Reshaping a nanobody interface with the copper resistance protein NlpE

The starting design is a 116-residue nanobody that sets all three of its CDR loops against the copper resistance protein NlpE from Bacteroidota, covering several strands and the loops around them. The structures and the effects on binding described here are a prediction model's estimates, presumably sensible but never measured.

Target sequence: MKKVFTLGFAIFLTSLTISSFSQSACVEYHVTKCKNPDSKGYSVAEASRSALLLKGQTSEFRFTIYQGKDYRITICGEDALGPYLQYQIVDWETNEVLYDNKDYNYTKEFEFTVLMSKTVRIVVTIPSDSEDPASKSISLRPKSTSMGCIGVLIEEMITPKKGF

Starting nanobody: EVQLVESGGGLVQAGGSLGLSCSASGLIFGIIIMGWYRQAPGKQREFVARIRSGGNTEYADTVKGRFTISRDNAKNTVYLQMNSLKPEDTAVYYCSSRVSSDFWYWGQGTLVTVSS

This is the structural model for those sequences.
């Protein structure tokens, strides 16, 4: 009677190893990997994000930018995600794309000053390893999907009136 | 994509004055740093002046006290007032704006000729 309950409990404990895989992957990735050594008076905003994402995945979060502040937004990701990481800054109310780093040769960093406070979405897109969609004869062998950590580092400061 | 359009170049006599302007379009956000560079024939492009979004300015030593940079943040427009012009100020003047540490936009340039 006691030995049967002990075996069941031991099997249950071995299934917990799956959760350790995901929790170690991306904690504070934006701080450790995206941060520019030259802070230039910036501090890390609480809205900064790190996540484990797949190739082909799009993810988004809300952020409010405030008049009288300067911002520096940096995207970074593990090599498995490739070099063409995309993010957009999209007006929350109008859905207007205000900035797309794809238009700037996938530059990782964008600095700007805010003239009028607004709420935006930060939309992160990781390009897929596309296969030719016309090759439906190979649909039985889906492409292996790579995953990796991505960081969106949002830095802010009160617009300085002196210095550079 | 940001587009920079300069205006105000031309021919001026030594000791005269000239004002340049540059408008940036294609970006809703305020540009952090806008500035002016110049290139004389056969020489490398050199820094002239820059202005930060807060109004902070920096000048090359060769133009301090003669040139004044200013900006209109709402229009993403930068101005260069050039006074006490000298023949060595003859150059193509380029507007610049910084999107990131690795990504700068440049205008087509405007020619300034200072005759003696």
């Amino acid at each position: 009677m006691k030995k049967v309950f002990t075996l069941g409990f031991a099997i249950f404990l071995t299934s917990l190893t799956i959760s350790s895989f995901s929790q170690s992957a991306c904690v504070e990735y934006h701080v450790t990997k995206c941060k520019n050594p030259d802070s230039k008076g910036y501090s890390v905003a609480e809205a900064s994000r790190s996540a484990l994402l797949l190739k082909g995945q799009t993810s988004e979060f809300r952020f409010t930018i405030y008049q009288g502040k300067d911002y520096r937004i940096t995207i970074c990701g593990e090599d498995a995600l490739g070099p063409y990481l995309q993010y957009q800054i999209v007006d929350w109310e109008t859905n207007e794309v205000l900035y797309d780093n794809k238009d700037y040769n996938y530059t990782k960093e964008f600095e700007f000053t805010v003239l009028m406070s607004k709420t935006v979405r930060i939309v992160v897109t990781i390009p897929s390893d596309s296969e030719d969609p016309a090759s439906k004869s190979i649909s039985l062998r889906p492409k292996s999907t790579s995953m990796g950590c991505i960081g969106v580092l949002i830095e802010e400061m009160i617009t300085p009136k002196k210095g550079f | 994509e940001v587009q920079l359009v300069e205006s105000g170049g031309g021919l001026v006599q030594a000791g005269g004055s000239l004002g340049l302007s540059c408008s940036a379009s294609g970006l809703i956000f305020g540009i952090i740093i806008m500035g002016w560079y110049r290139q004389a024939p056969g020489k490398q492009r050199e820094f002239v002046a820059r202005i930060r979004s807060g109004g902070n300015t920096e000048y090359a030593d060769t133009v301090k006290g003669r040139f004044t940079i200013s900006r209109d943040n709402a229009k993403n427009t930068v101005y260069l007032q050039m006074n006490s012009l000298k023949p060595e100020d003859t150059a193509v003047y380029y507007c610049s704006s910084r999107v990131s540490s690795d990504f700068w936009y440049w205008g087509q340039g405007t020619l300034v000729t200072v005759s003696s």

Residues are numbered sequentially along each chain, without an antibody numbering scheme. In CDR1, binder F29 rests in a hydrophobic patch around target I89, L98, F110 and F112. The backbones of binder G30 and V99 hydrogen-bond to those of target T113 and E111. CDR2 lies against the target's C-terminal tail, which ends at F164, and CDR3 reaches target Y104. Salt bridges join binder R52 to target D70 and binder R98 to target E111. Each variant is made from the best design so far, called the working design.

The first variant combines N56→S and E58→P in CDR2. Binder N56 lies against target K161 and K162 and hydrogen-bonds to the tail's backbone, while E58 touches target F164. Predicted affinity is lower. The serine only grazes F164 and the proline has no steady partner, so a looser hold on the tail may be responsible, though the swaps cannot be judged separately.

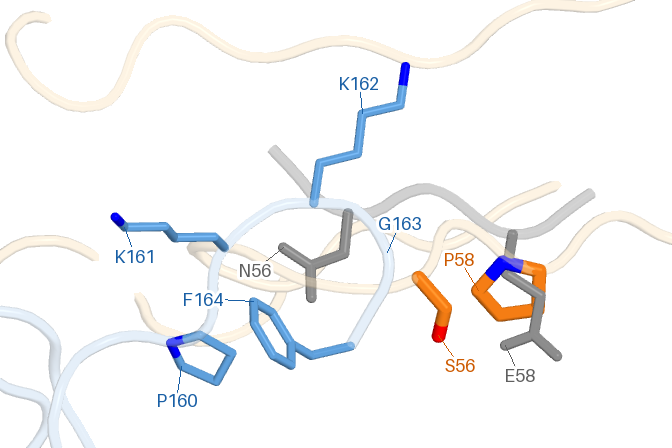
N56→S and E58→P beside target P160 to F164, with old side chains in gray, new ones in orange and target residues in blue. Each close-up shows one of several predicted models, with close polar atoms joined by dashes; the text counts only contacts that most of the models share.

The swap G26→I replaces a CDR1 glycine that just brushes target Y104. Its predicted effect is negative. The isoleucine finds no lasting contact, while binder V2 loses target Y104 and binder L27 loses target F110. A side chain that branches so close to the backbone may disturb its neighbours.

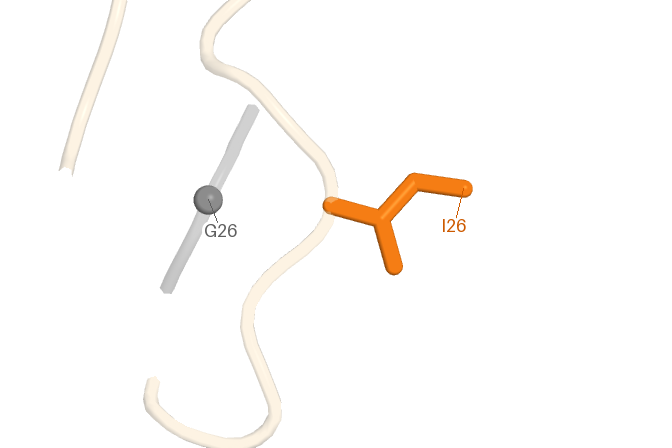
G26→I, with the old binder laid onto the new pose and no target residue near enough to draw.

Made alone, N56→G removes the asparagine that hydrogen-bonds to the backbone of target K162 and G163. Predicted affinity is higher, and this variant becomes the working design. The glycine makes only faint contact with the tail, so the contacts do not explain the gain. Perhaps the CDR2 turn settles more easily with very little side chain here.

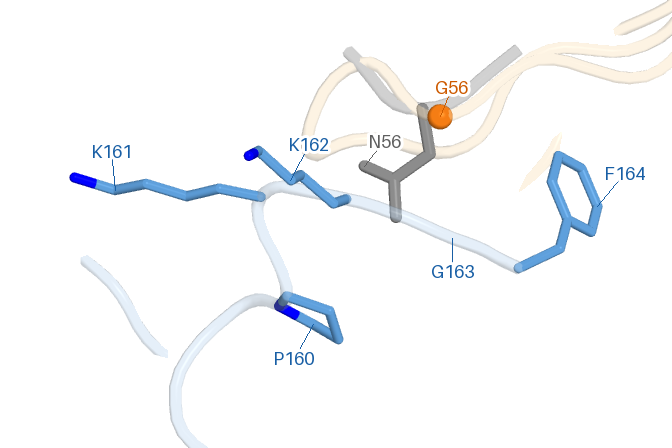
N56→G beside target P160 to F164.

The pair F29→D and V99→P alters both the ring in the hydrophobic patch and the CDR3 valine, which touches target Y104 and F110 and pairs with the backbone of E111. Predicted affinity is much lower, and the nanobody can no longer be placed reliably. Either swap could account for this, since burying a charge among nonpolar residues is costly and proline lacks the amide hydrogen used in strand pairing.

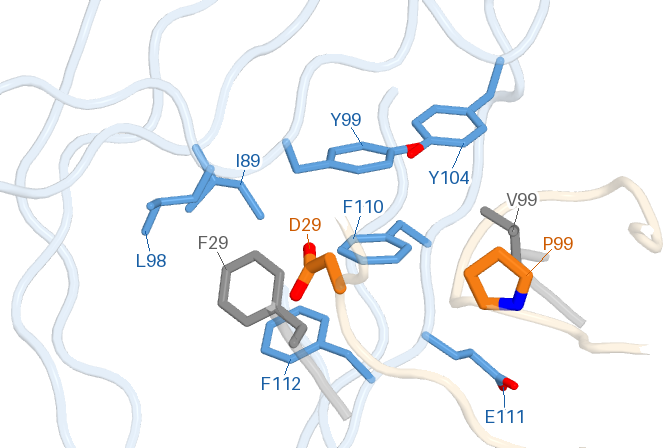
F29→D and V99→P laid onto the earlier pose, near target I89, L98, Y99, Y104 and F110 to F112.

In CDR2, G54→N adds a side chain where glycine lightly touches target T159, P160 and K161. The predicted effect is strongly negative, even though the asparagine hydrogen-bonds to the backbone of target P160 and G163. The new contacts offer no explanation, but the loop may need the backbone freedom or small size of glycine.

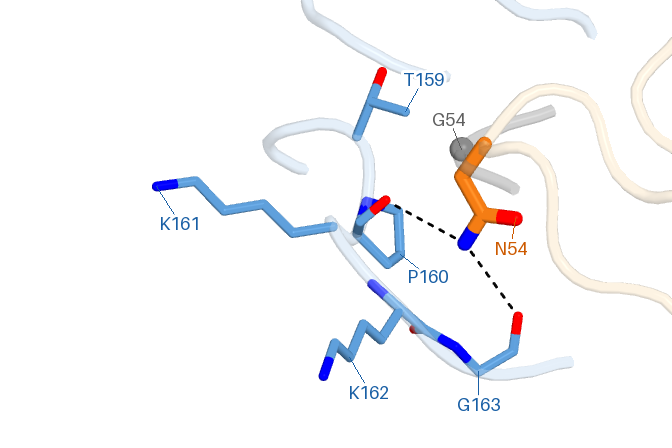
G54→N beside target T159 to G163.

Another variant joins L27→M and G30→K in CDR1, where the leucine leans on target F110 and the glycine bonds to the backbone of target T113. Predicted affinity is far lower. Both contacts survive, with the methionine also reaching target Y104 and the lysine lying against target T113 and L115, but binder I32 loses its contact with T113. Crowding beside the target strand is one possible cause.

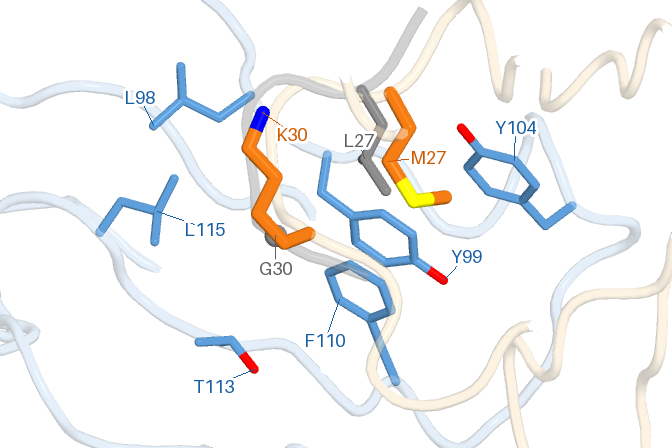
L27→M and G30→K with target L98, Y99, Y104, F110, T113 and L115.

In CDR3, V99→I and F103→L change the valine that touches target Y104 and F110 and the phenylalanine that touches target Y104 and N105. The predicted effect is positive, and both swaps join G56 in the working design. Binder I99 gives up Y104 but keeps F110 and the backbone bond to target E111, while binder L103 sits against target Y104 and T107. The pair probably fits this surface better while preserving the strand pairing, though neither swap can be credited alone.

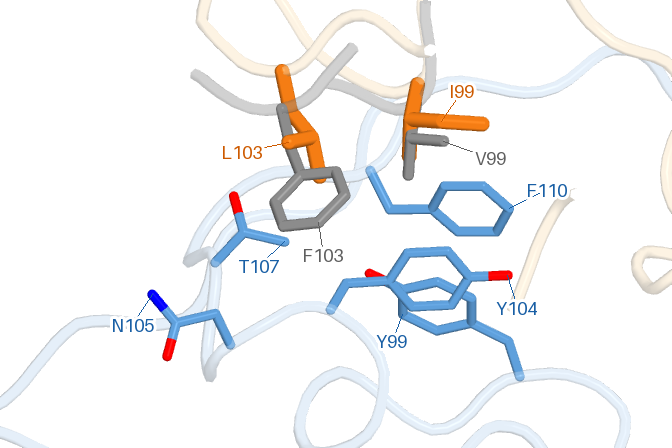
V99→I and F103→L with target Y99, Y104, N105, T107 and F110.

The swaps L27→I and R52→F replace the leucine on target F110 and the arginine that pairs with target D70 and rests on F164. This variant has much lower predicted affinity and no dependable position on the target. Phenylalanine cannot form the salt bridge, which is a likely cause, although the altered branching at binder position 27 may contribute.

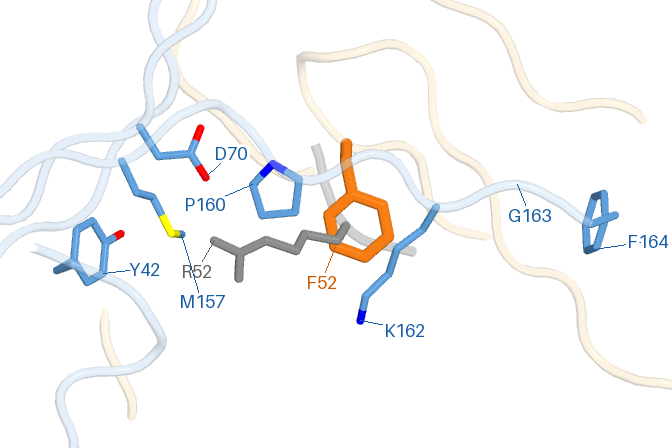
R52→F among target Y42, D70, M157, P160 and K162 to F164.

The neighbouring swaps I28→L and F29→L act on the hydrophobic patch, where the isoleucine touches target L98 and the phenylalanine touches target I65, I89, L98, Y99, F110 and F112. Predicted affinity is higher, and the working design takes on both. Binder L28 reaches target E96 as well as L98, and binder L29 retains the patch apart from I65 and Y99. Elsewhere, binder R52 gains target P160, and the hydrogen bond from binder S53 moves from target D70 to T113. Together the leucines may let the loops settle more comfortably while keeping the patch covered.

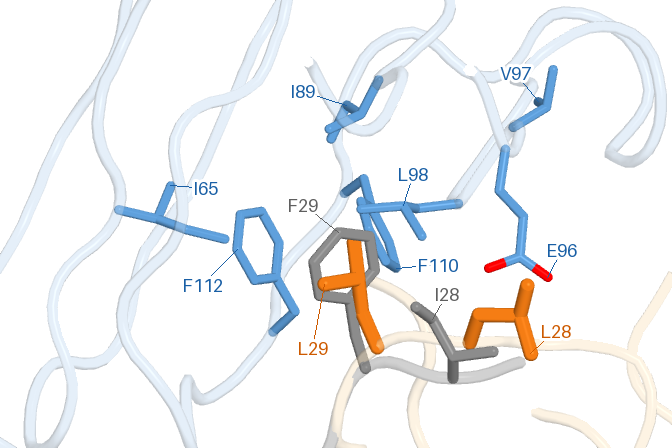
I28→L and F29→L with target I65, I89, E96 to L98, F110 and F112.

Next, L29→Y is paired with T57→M. The leucine contacts target I89, L98, F110 and F112, whereas the CDR2 threonine only skims target F164. The predicted effect is negative. The methionine stays peripheral, and the tyrosine gains target Y99 and a hydrogen bond to Y104 but leaves I89. Binder E1, L27 and S53 also lose contacts, suggesting that the larger ring with its polar tip shifts the fit.

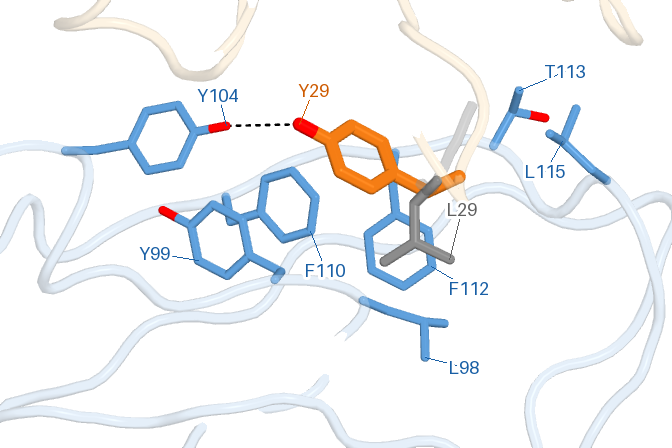
L29→Y with target L98, Y99, Y104, F110, F112, T113 and L115.

The swap L29→F returns phenylalanine to the same patch, alongside S101→D, which replaces a CDR3 serine hydrogen-bonded to target E109 and E111. Predicted affinity comes out lower. The ring recovers its original contacts, and binder S53 switches back to target D70. The aspartate forms a salt bridge with target K40 but sits close to both glutamates. Charge repulsion is a plausible cost, although it cannot be separated from the effect of the ring.

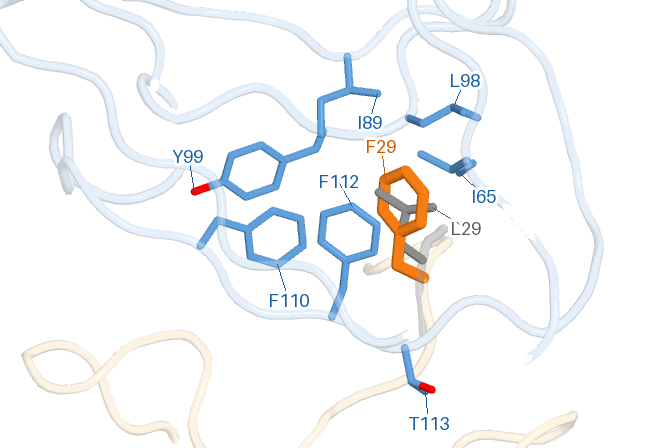
L29→F with target I65, I89, L98, Y99, F110, F112 and T113.

With G54→W and R98→Q, the changes fall on the glycine next to the target's tail and the CDR3 arginine that pairs with target E111 near K40. The predicted effect is large and negative. The tryptophan lies along target T159 to P160 and K161, but the glutamine holds nothing steadily. Binder I33 and R50 lose target F164, and binder L29 loses target I89. Bulk at position 54 and the missing salt bridge may both matter.

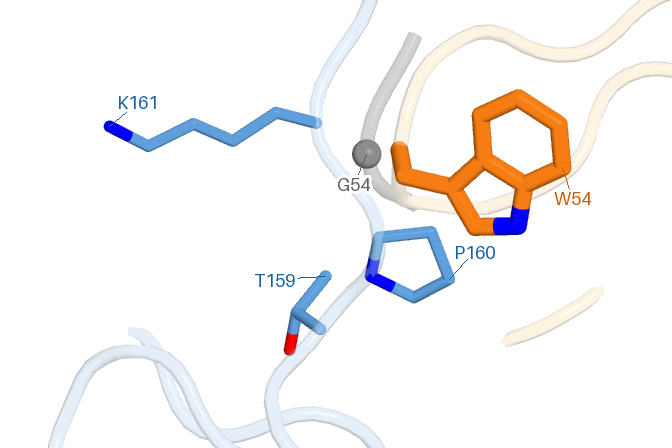
G54→W beside target T159, P160 and K161.

The variant carrying L29→N and Y105→L changes the leucine in the hydrophobic patch and a CDR3 tyrosine that rests on target Y104. Predicted affinity is far lower, and no trustworthy arrangement of the complex emerges. Asparagine is close to leucine in size, so its polarity is the natural suspect, as with the earlier aspartate. Losing the tyrosine ring could add to the cost.

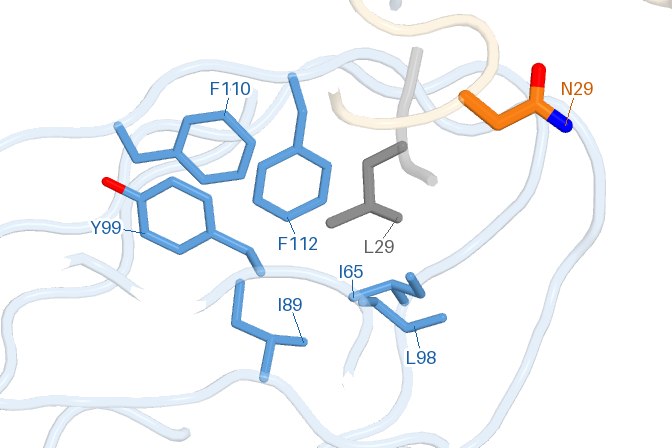
L29→N laid onto the earlier pose, with target I65, I89, L98, Y99, F110 and F112.

The single swap G56→A adds a methyl group where glycine brushes target K161 to F164. Predicted affinity is essentially unchanged, and the working design keeps glycine. The alanine touches target K162, while binder S53 loses its hydrogen bond to target T113. There appears to be room for a very small side chain, but little benefit in it.

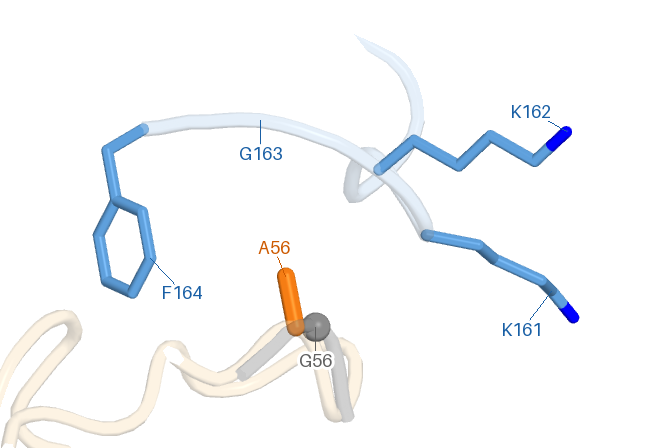
G56→A beside target K161 to F164.

In CDR3, S100→L enlarges a serine that lies against target E109. The predicted effect is strongly negative. The leucine reaches target T107 and F110, but binder I99 loses its backbone bond to target E111, binder S101 rearranges its hydrogen bonds, and binder L103 leaves target Y104. The extra bulk seems to lever CDR3 out of its pairing with the target strand.

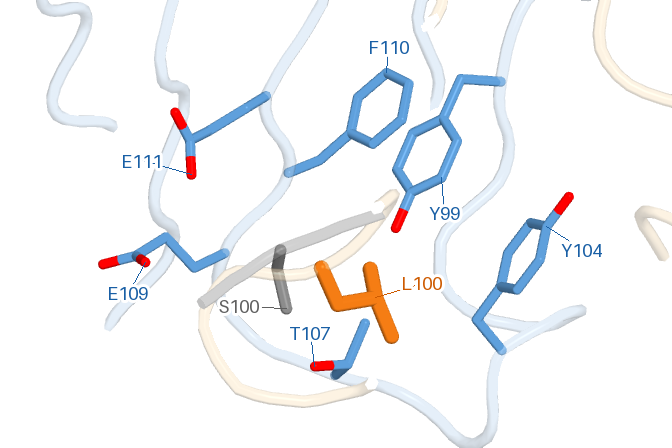
S100→L with target Y99, Y104, T107 and E109 to E111.

In CDR2, R50→W and S53→L replace an arginine resting on target F164 and the serine hydrogen-bonded to target T113. Much lower predicted affinity follows. The tryptophan still meets F164, and the leucine touches target T113 and L115 without the hydrogen bond. Binder E1, L29 and N73 lose target Y104, I89 and L115 respectively, and losses so widely spread suggest that the larger residues tilt the whole nanobody.

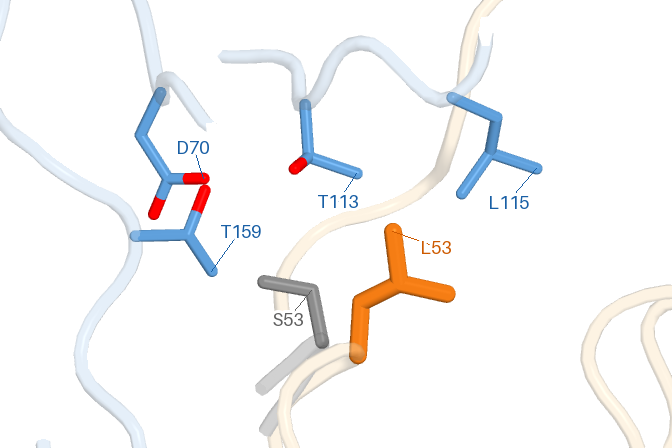
S53→L with target D70, T113, L115 and T159.

The swap G26→R puts a long, charged side chain on the CDR1 glycine that grazes target Y104. The predicted effect is neutral, and the swap is not kept. The arginine makes the same faint contact, while binder S53 loses its hydrogen bond to target T113. Since a long residue is tolerated, the earlier cost of isoleucine more likely reflects shape than size.

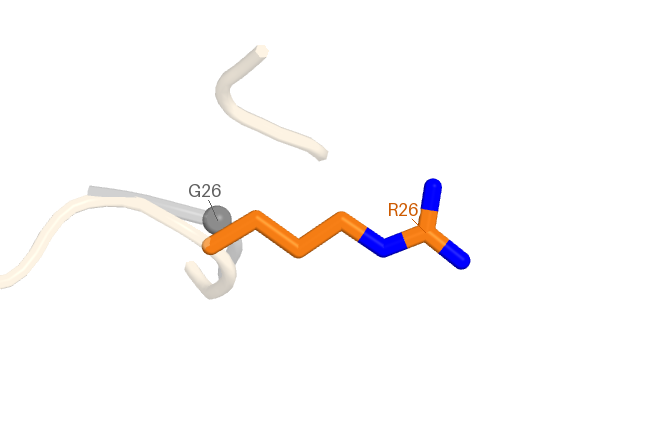
G26→R, with no target residue near enough to draw.

The best design overall carries I28→L, F29→L, N56→G, V99→I and F103→L. Its predicted affinity is much higher than that of the starting design, and its interface is modelled with confidence.

Final nanobody: EVQLVESGGGLVQAGGSLGLSCSASGLLLGIIIMGWYRQAPGKQREFVARIRSGGGTEYADTVKGRFTISRDNAKNTVYLQMNSLKPEDTAVYYCSSRISSDLWYWGQGTLVTVSS

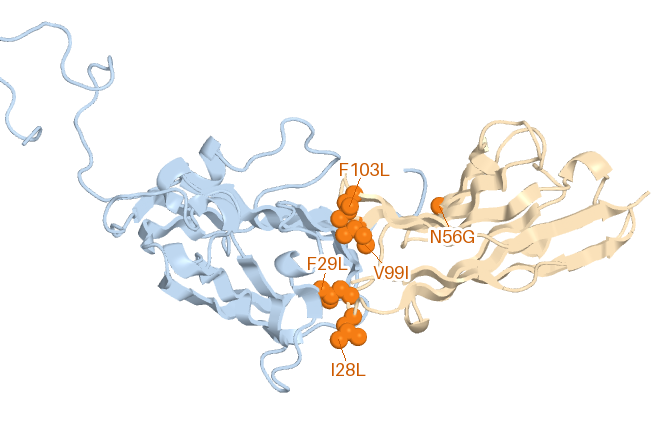
The final complex, with the target in pale blue, the binder in pale orange and the side chains that differ from the start as orange spheres.

Against this target, the predictions favor a binder that covers the hydrophobic patch of I89, L98, F110 and F112 and pairs its backbone with target E111 and T113. Leucines at binder positions 27 to 29, followed by glycine at 30, serve this arrangement in CDR1. In CDR3, the preferred combination is I99 and L103 with small serines at 100 and 101, while binder Y105 rests on target Y104. Every favored design keeps the salt bridges from binder R52 to target D70 and from binder R98 to target E111. Beside the target's tail, the predictions prefer a compact CDR2, with serine at 53, glycine at 54 and glycine or alanine at 56.

Single swaps argue against isoleucine at binder position 26, asparagine at 54 and leucine at 100. Paired swaps suggest, less firmly, avoiding polar residues at 29, proline at 99, bulk at 30, 53 or 54, and a negative charge near target E109 and E111. New contacts alone are a poor guide, because several variants that add them disturb the existing fit and have lower predicted affinity.